The target is inorganic diphosphatase from Terriglobia.

Target sequence: MADLTTLPNQLDPSNSTCRAIIETPKGSRNKFDYDPDSNLFILAGLLPEGMMFPFDFGFIPSTHGEDGDPLDIMVLMDAPAHVGCLIDVRIIGIIEADQTQDGKTERNSRILGAAIHSYEHENLMTVSDVSKTLLSQVEEFFVSYNKQRGKRFRITDTGGPKKALRYLKKGIRAYQDAKK

Starting nanobody, numbered sequentially along the chain: AVQLQASGGGFVQPGGSLRLSCAASGFVDIIVGIGWFRQAPGKEREFVSAIRWLAGVAYYADSVKGRFTISRDNSKNTVYLQMNSLRAEDTATYYCAALVDEFKSLRVLKSYDYWGQGTQVTVSS

Predicted starting complex, target first:
Amino acid sequence: MADLTTLPNQLDPSNSTCRAIIETPKGSRNKFDYDPDSNLFILAGLLPEGMMFPFDFGFIPSTHGEDGDPLDIMVLMDAPAHVGCLIDVRIIGIIEADQTQDGKTERNSRILGAAIHSYEHENLMTVSDVSKTLLSQVEEFFVSYNKQRGKRFRITDTGGPKKALRYLKKGIRAYQDAKK
Amino acid sequence: AVQLQASGGGFVQPGGSLRLSCAASGFVDIIVGIGWFRQAPGKEREFVSAIRWLAGVAYYADSVKGRFTISRDNSKNTVYLQMNSLRAEDTATYYCAALVDEFKSLRVLKSYDYWGQGTQVTVSS
Repeated sequence: MADLTTLPNQLDPSNSTCRAIIETPKGSRNKFDYDPDSNLFILAGLLPEGMMFPFDFGFIPSTHGEDGDPLDIMVLMDAPAHVGCLIDVRIIGIIEADQTQDGKTERNSRILGAAIHSYEHENLMTVSDVSKTLLSQVEEFFVSYNKQRGKRFRITDTGGPKKALRYLKKGIRAYQDAKK
Repeated sequence: AVQLQASGGGFVQPGGSLRLSCAASGFVDIIVGIGWFRQAPGKEREFVSAIRWLAGVAYYADSVKGRFTISRDNSKNTVYLQMNSLRAEDTATYYCAALVDEFKSLRVLKSYDYWGQGTQVTVSS
């Protein structure tokens, strides 16, 4: 079986669309990660009772973040995907956040996308189209998660699809450079 | 909070072996993984090896692959680093660390939230 991290992402900059592999479905209390070495989706973590993912979470193949892992993506879908599903997504934005522990602050960026085939999300073109309630649920998920680990989490900025594409293109270039 | 105790360092000849231990205590339920990092005098701290807490999947820096083996004893909340075929360039202070954020990479020093005290490894003829 082929390493899923090497699949084509099929980025179309003109439409802001690409492909993503879902690791952890919306509603899951379990966090699953793809492990390329074993070619399995493994149980990486367990959320506290009463918490669950408010979005499908996965990665964009053929990308490298600063840590060498593929770039993460949060996907808005009508219904949860299964672990390992390949889906077509529209890139609608990027969420910037700070995580603070013991006075030390670290910045995080996460891409936000919407499934192309979605009745509930078909009109989302940019993060400003996302309801404030949904963005609040996303923020509160990470706030609660980080609080359990002794960290404060705060969304500091949201960017539109152009900013998200710049971030994604950096990840694609990093992946291509690592292959040389 | 999580507390980590690293031990097992010492002096060894090139080609020799040592086994480091990292015992975790406190609120261990939040641990995602344990990593080993090392720092030689005048150098930056660098990744050596890491293991996922639940799945037991191991990762290694290229410089130690085939020589070092990381493992976990579930009953003791302890991670071991078996270091074989030691070289002079392996001389460093070795630190274990705990990652508690499932959204972070086990290979990245900045991802780790809790750090143990170092244990010295010296490889010299």

All structures and outcomes described here are computed predictions, and none is a measurement.

## Design 1

The binder's F103 nestles among target K31, F53, F57, F141, F142 and Y145, while its Y114 grazes target Q101 and R149. With F103Y and Y114D, predicted affinity decreases sharply, and no reliable complex emerges. Burying a hydroxyl among aromatic rings may be costly, although Y114D could also contribute.

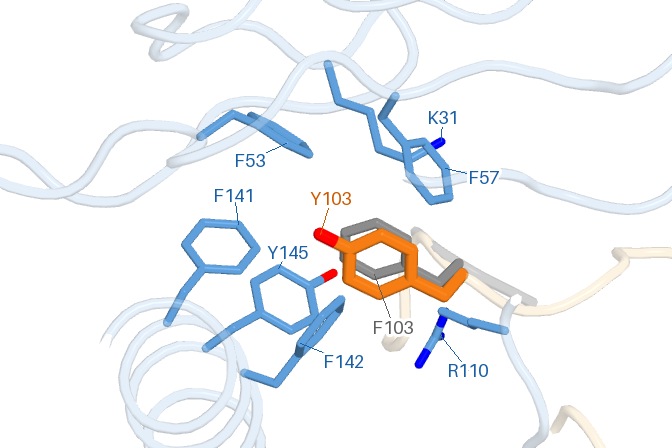
F103Y beside target F53, F57 and Y145, with the old side chain gray, the new one orange and target residues blue. These views use one predicted model apiece and draw its polar contacts as dashes; only those that persist from model to model count as bonds in the text.

## Design 2

F103Y now accompanies E102D and D113G, which replace the salt-bridge partners of target R149 and K151. The design scores far below the parent sequence and cannot be placed with confidence. Shortening one acid and removing another may compound any cost of the hydroxyl.

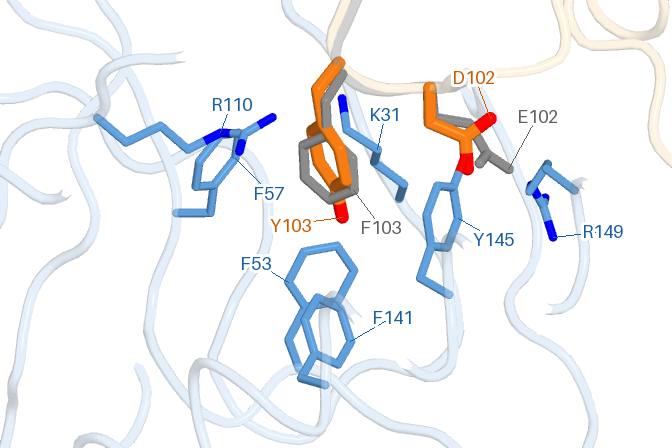
F103Y and E102D near target K31, F53, Y145 and R149.

## Design 3

L54K, A55S and V100E alter residues resting against target L43 and G45, I42, and R149, respectively. Predicted affinity decreases greatly. No dependable pose is available, but three nonpolar contacts become polar or charged, which plausibly weakens packing.

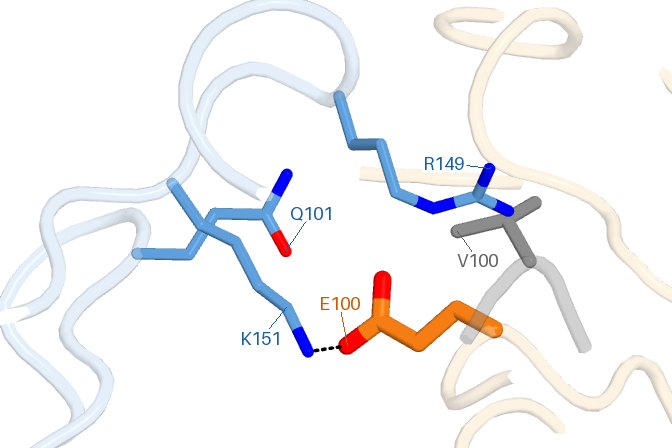
V100E near target Q101, R149 and K151.

## Design 4

The changes are R52Y, V57H and V100I. Binder R52 pairs with target D33 and, like V57, touches target I42, while V100 lies against target R149.

Predicted affinity increases, and this design becomes the parent sequence. Y52 hydrogen-bonds to target D33 and covers I42 and A44. H57 takes over from binder Y59 in bonding to target D35, and I100 preserves valine's contacts. Binder R107 also gains a salt bridge to target D69. Polar rings probably suit this strand surface, where acids adjoin nonpolar side chains, though no single change can take the credit.

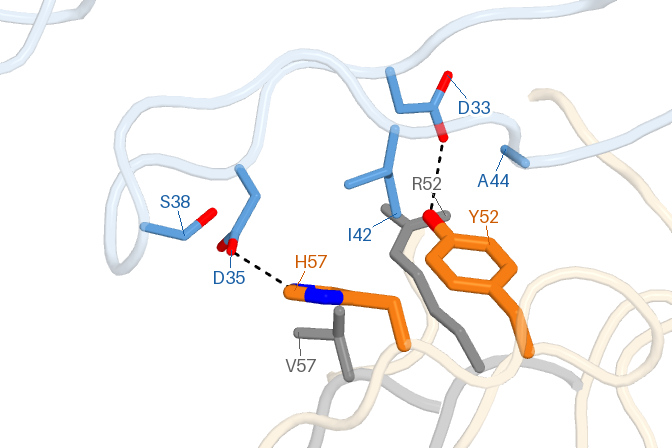
R52Y and V57H near target D33, D35, I42 and A44.

## Design 5

Y52L removes the ring bonded to target D33, Y59P replaces a light contact with target D35 and I42, and K104S removes a salt bridge to target E106. The result scores far below the parent sequence, with its placement uncertain. Lost polar bonds or a backbone strained by proline could be responsible.

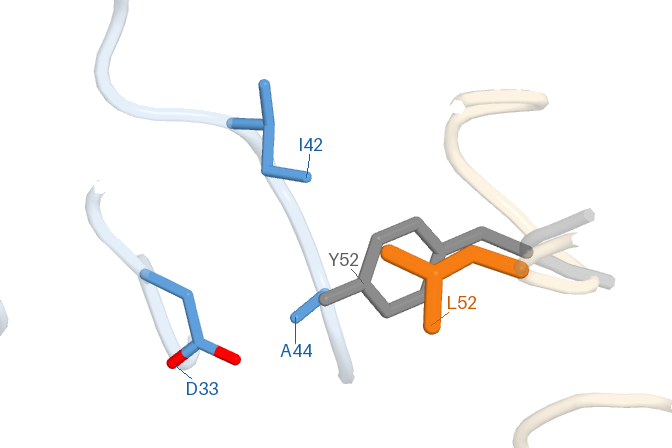
Y52L near target D33, I42 and A44.

## Design 6

Binder F27 brushes target Q148, I100 lies on target R149, and K104 pairs with target E106. After F27Y, I100L and K104D, predicted affinity decreases steeply. The model finds no convincing arrangement, but an aspartate facing E106 would be expected to turn attraction into repulsion.

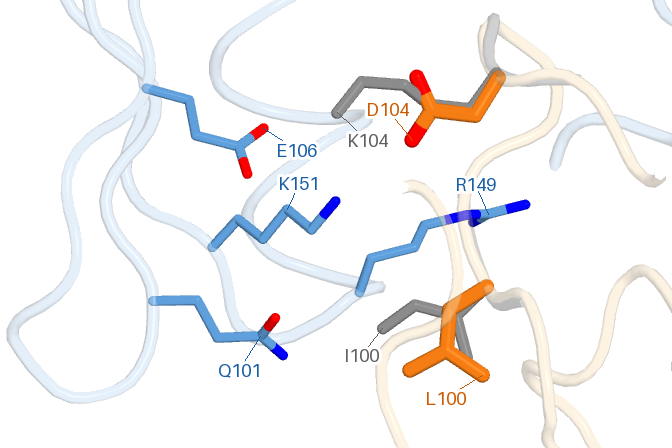
I100L and K104D near target E106, R149 and K151.

## Design 7

I30H and Y59I change residues with only glancing contacts, while H57T replaces the histidine bonded to target D35. Predicted affinity is essentially unchanged, so the parent sequence stays. T57 keeps only its contact with target I42, whereas H30 reaches target R149. The gains and losses may cancel.

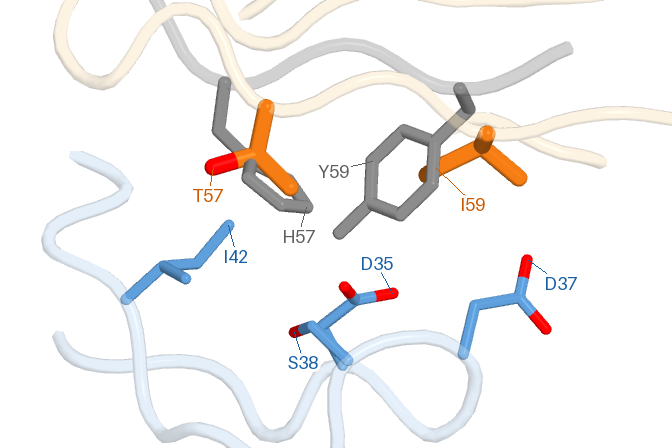
H57T and Y59I near target D35, D37 and I42.

## Design 8

I100Y and S105Y enlarge the residue lying on target R149 and the serine bonded to target D69. This pair scores below the parent sequence. Y100 retains the R149 contacts, and Y105 bonds to the target Y34 backbone instead of D69. Binder E102 loses its bond to the target L46 backbone, suggesting that the added bulk shifts CDR3, although design 7 tolerates that same loss.

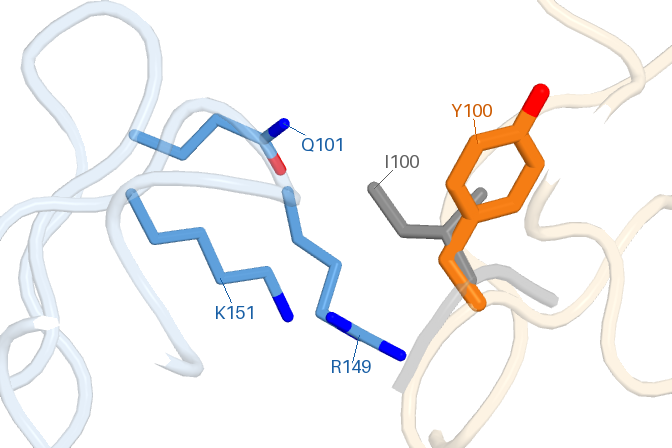
I100Y near target Q101, R149 and K151.

## Design 9

Y52L and D101Q replace hydrogen-bond partners of target D33 and Q99, and E102Y replaces a glutamate lodged among target K31, G45 and Y145. Predicted affinity decreases. Binder Q101 still bonds to Q99 and Y102 adds contacts, but L52 touches only target A44, and I100 loses its backbone bond to target R149. These losses apparently outweigh the extra packing.

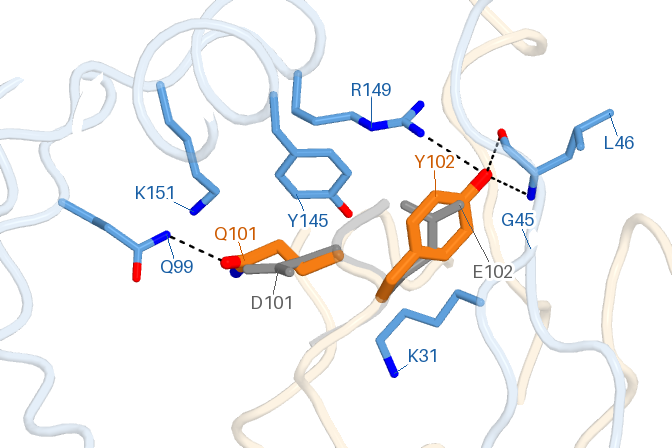
E102Y and D101Q near target K31, Q99, Y145 and R149.

## Design 10

E102S shortens the side chain against target G45 and Y145, while S105D and R107Y replace two partners of target D69. The combination scores below the parent sequence. S102 keeps its backbone bonds but gives up packing against G45 and Y145, and Y107 only skims target P36. D105 sets a negative charge beside D69, probably an unfavorable exchange for a hydrogen bond.

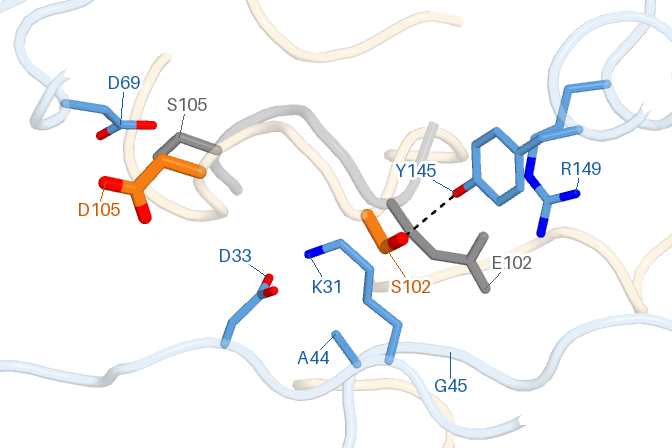
E102S and S105D near target K31, G45, D69 and Y145.

## Design 11

H57K, D101Q and S105Y change residues hydrogen-bonded to target D35, Q99 and D69, respectively. A large decrease in predicted affinity follows, without a trustworthy structure to explain it. D101Q and S105Y each appear in an earlier unfavorable design, but neither is tested alone.

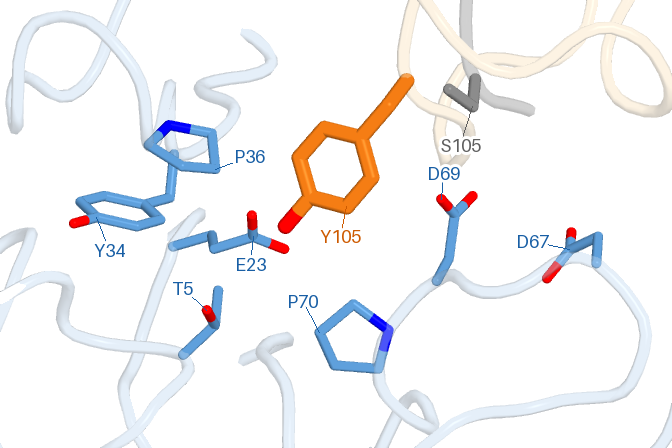
S105Y near target Y34, D67 and D69.

## Design 12

H57I and R107S remove polar partners of target D35 and D69, and I100V trims the residue on target R149. Predicted affinity decreases. V100 retains its contacts, but I57 only touches target I42, and S107 has no stable partner. Binder D101 and E102 also lose hydrogen bonds, which new CDR2 contacts seemingly cannot offset.

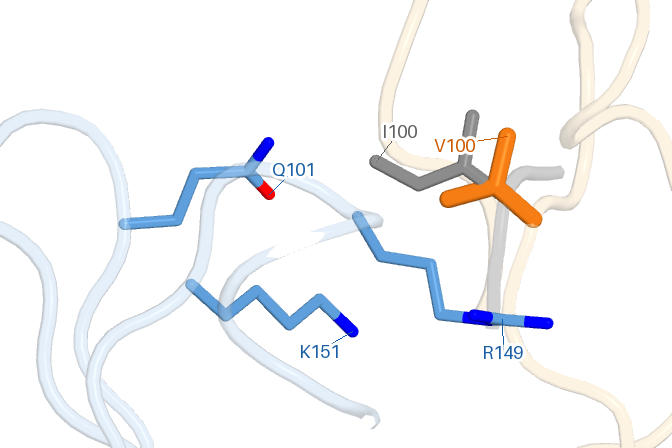
I100V near target Q101, R149 and K151.

## Design 13

Y52R and H57V restore the starting residues opposite target D33 and D35, while K104R changes the partner of target E106. The design scores below the parent sequence. R52 pairs with D33 but lacks tyrosine's packing, and V57 cannot bond to D35. This supports the value of the two rings, although R104, which keeps its salt bridge, may also suffer from approaching the positive target K151.

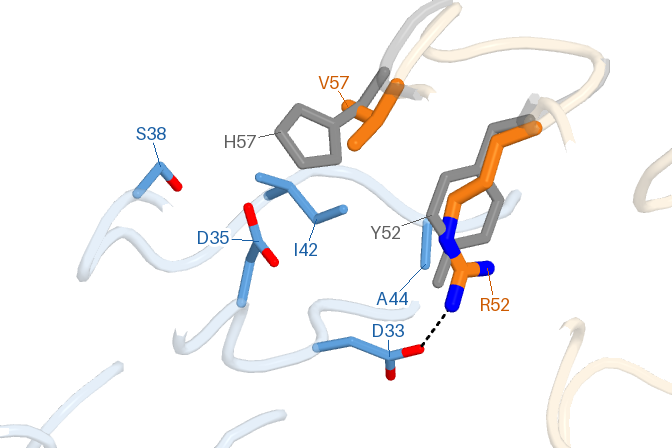
Y52R and H57V near target D33, D35, I42 and A44.

## Design 14

The changes are Y59L, I100D and R107K. Binder Y59 skims target D35 and I42, I100 rests on target R149, and R107 pairs with target D69.

The design scores above the parent sequence and replaces it. L59 settles against D35, D100 keeps the backbone bond to R149 while pairing with target K151, and K107 pairs with target D37. Better charge matching may explain the gain, but the three contributions cannot be separated.

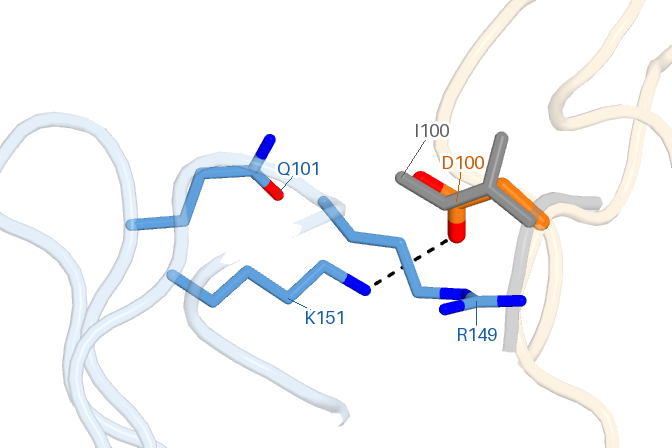
I100D near target Q101, R149 and K151.

## Design 15

D100I and E102M replace two acids that form salt bridges with target K151 and R149, respectively. E102 also hydrogen-bonds to target Y145 through its side chain.

Predicted affinity increases greatly, and both changes enter the parent sequence. M102 keeps the backbone bonds to target K31 and Y145 and extends its packing to target L47 and F53. I100 lies against R149 and makes backbone bonds to both Y145 and R149. Flexible, nonpolar methionine seems to reach a hydrophobic recess that glutamate leaves unfilled. Because stripping water from a charge is costly, such packing can be worth more than a salt bridge.

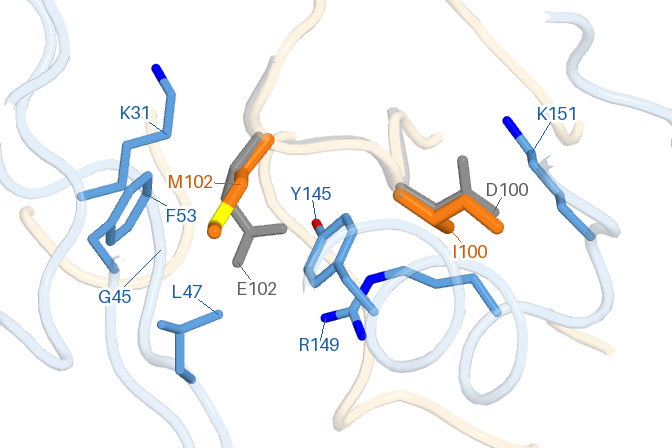
E102M and D100I near target L47, F53, Y145 and R149.

## Design 16

Y52R, A55V and S105D change residues contacting target D33, L43 and D69, respectively. Predicted affinity decreases. R52 and V55 retain similar partners, but D105 sits near target D67 and D69, and binder K107 loses its salt bridge. Repulsion from this acidic loop is a likely contributor, as in design 10.

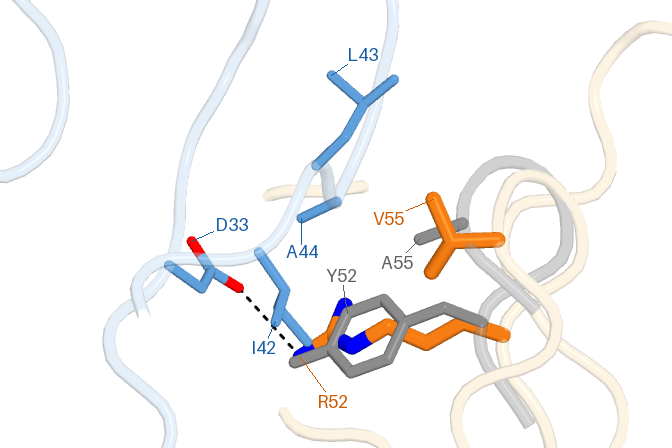
Y52R and A55V near target D33, I42, L43 and A44.

## Design 17

I100W and M102Y put large rings in place of the isoleucine on target R149 and the methionine reaching target L47 and F53. The result scores far below the parent sequence. Despite new hydrogen bonds, W100 loses the backbone bond to target Y145, and Y102 loses both the F53 contact and the backbone bond to target K31. Rigid bulk probably keeps the loop from seating well.

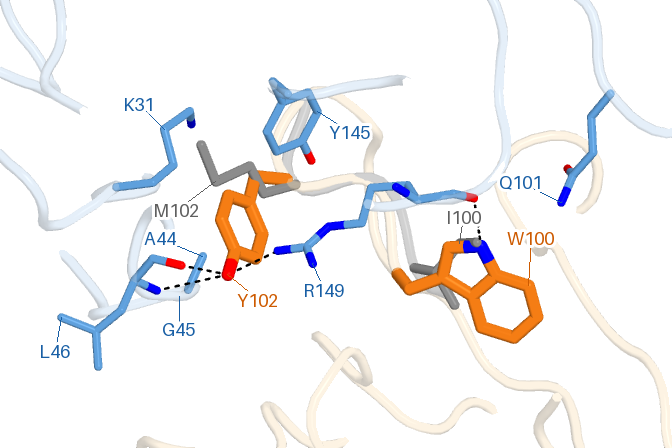
M102Y and I100W near target K31, L46, Y145 and R149.

## Design 18

V32D changes a residue that grazes target A44 and Y145, I100V shortens the one on target R149, and K104R alters the partner of target E106. The design scores about level with the parent sequence, which is retained. D32 gains a salt bridge to R149, perhaps compensating as V100 loses packing and the Y145 bond and R104 approaches target K151.

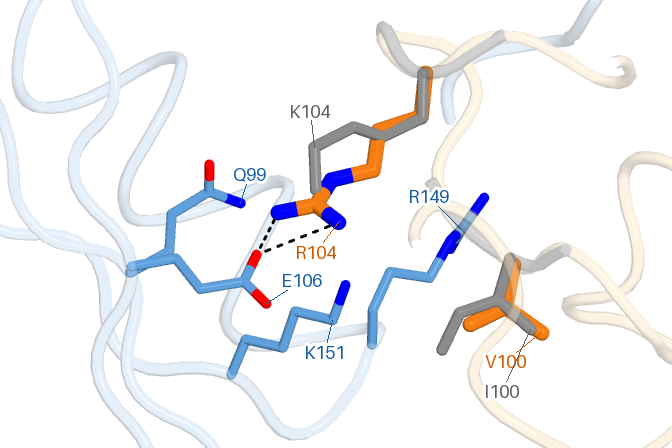
I100V and K104R near target E106, R149 and K151.

## What the predictions favor

Design 15 is the best overall, scoring far above the start with a confidently modelled interface. It carries R52Y, V57H, Y59L, V100I, E102M and R107K.

Final sequence: AVQLQASGGGFVQPGGSLRLSCAASGFVDIIVGIGWFRQAPGKEREFVSAIYWLAGHALYADSVKGRFTISRDNSKNTVYLQMNSLRAEDTATYYCAALIDMFKSLKVLKSYDYWGQGTQVTVSS

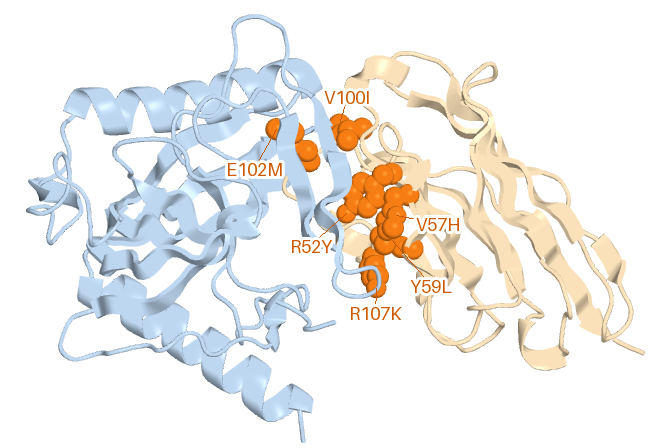
The final complex, with the target pale blue, the binder pale orange and side chains that differ from the start as orange spheres.

CDR3 carries most of the interface. The predictions favor phenylalanine at binder position 103 in the target's aromatic pocket, alongside flexible, nonpolar M102 and medium-sized I100, whose backbones bond to the target. Around this core they favor complementary polar groups: acids at 101 and 113 for target K151, positive side chains at 104 and 107 for target E106 and D37, and a small hydrogen-bond donor at 105 for target D69. In CDR2, polar rings at 52 and 57 bond to target D33 and D35 while covering I42.

The features to avoid, inferred from combined changes, are a hydroxyl on the ring at 103, large rings at 100, 102 or 105, acids at 104 or 105, and loss of the tyrosine at 52.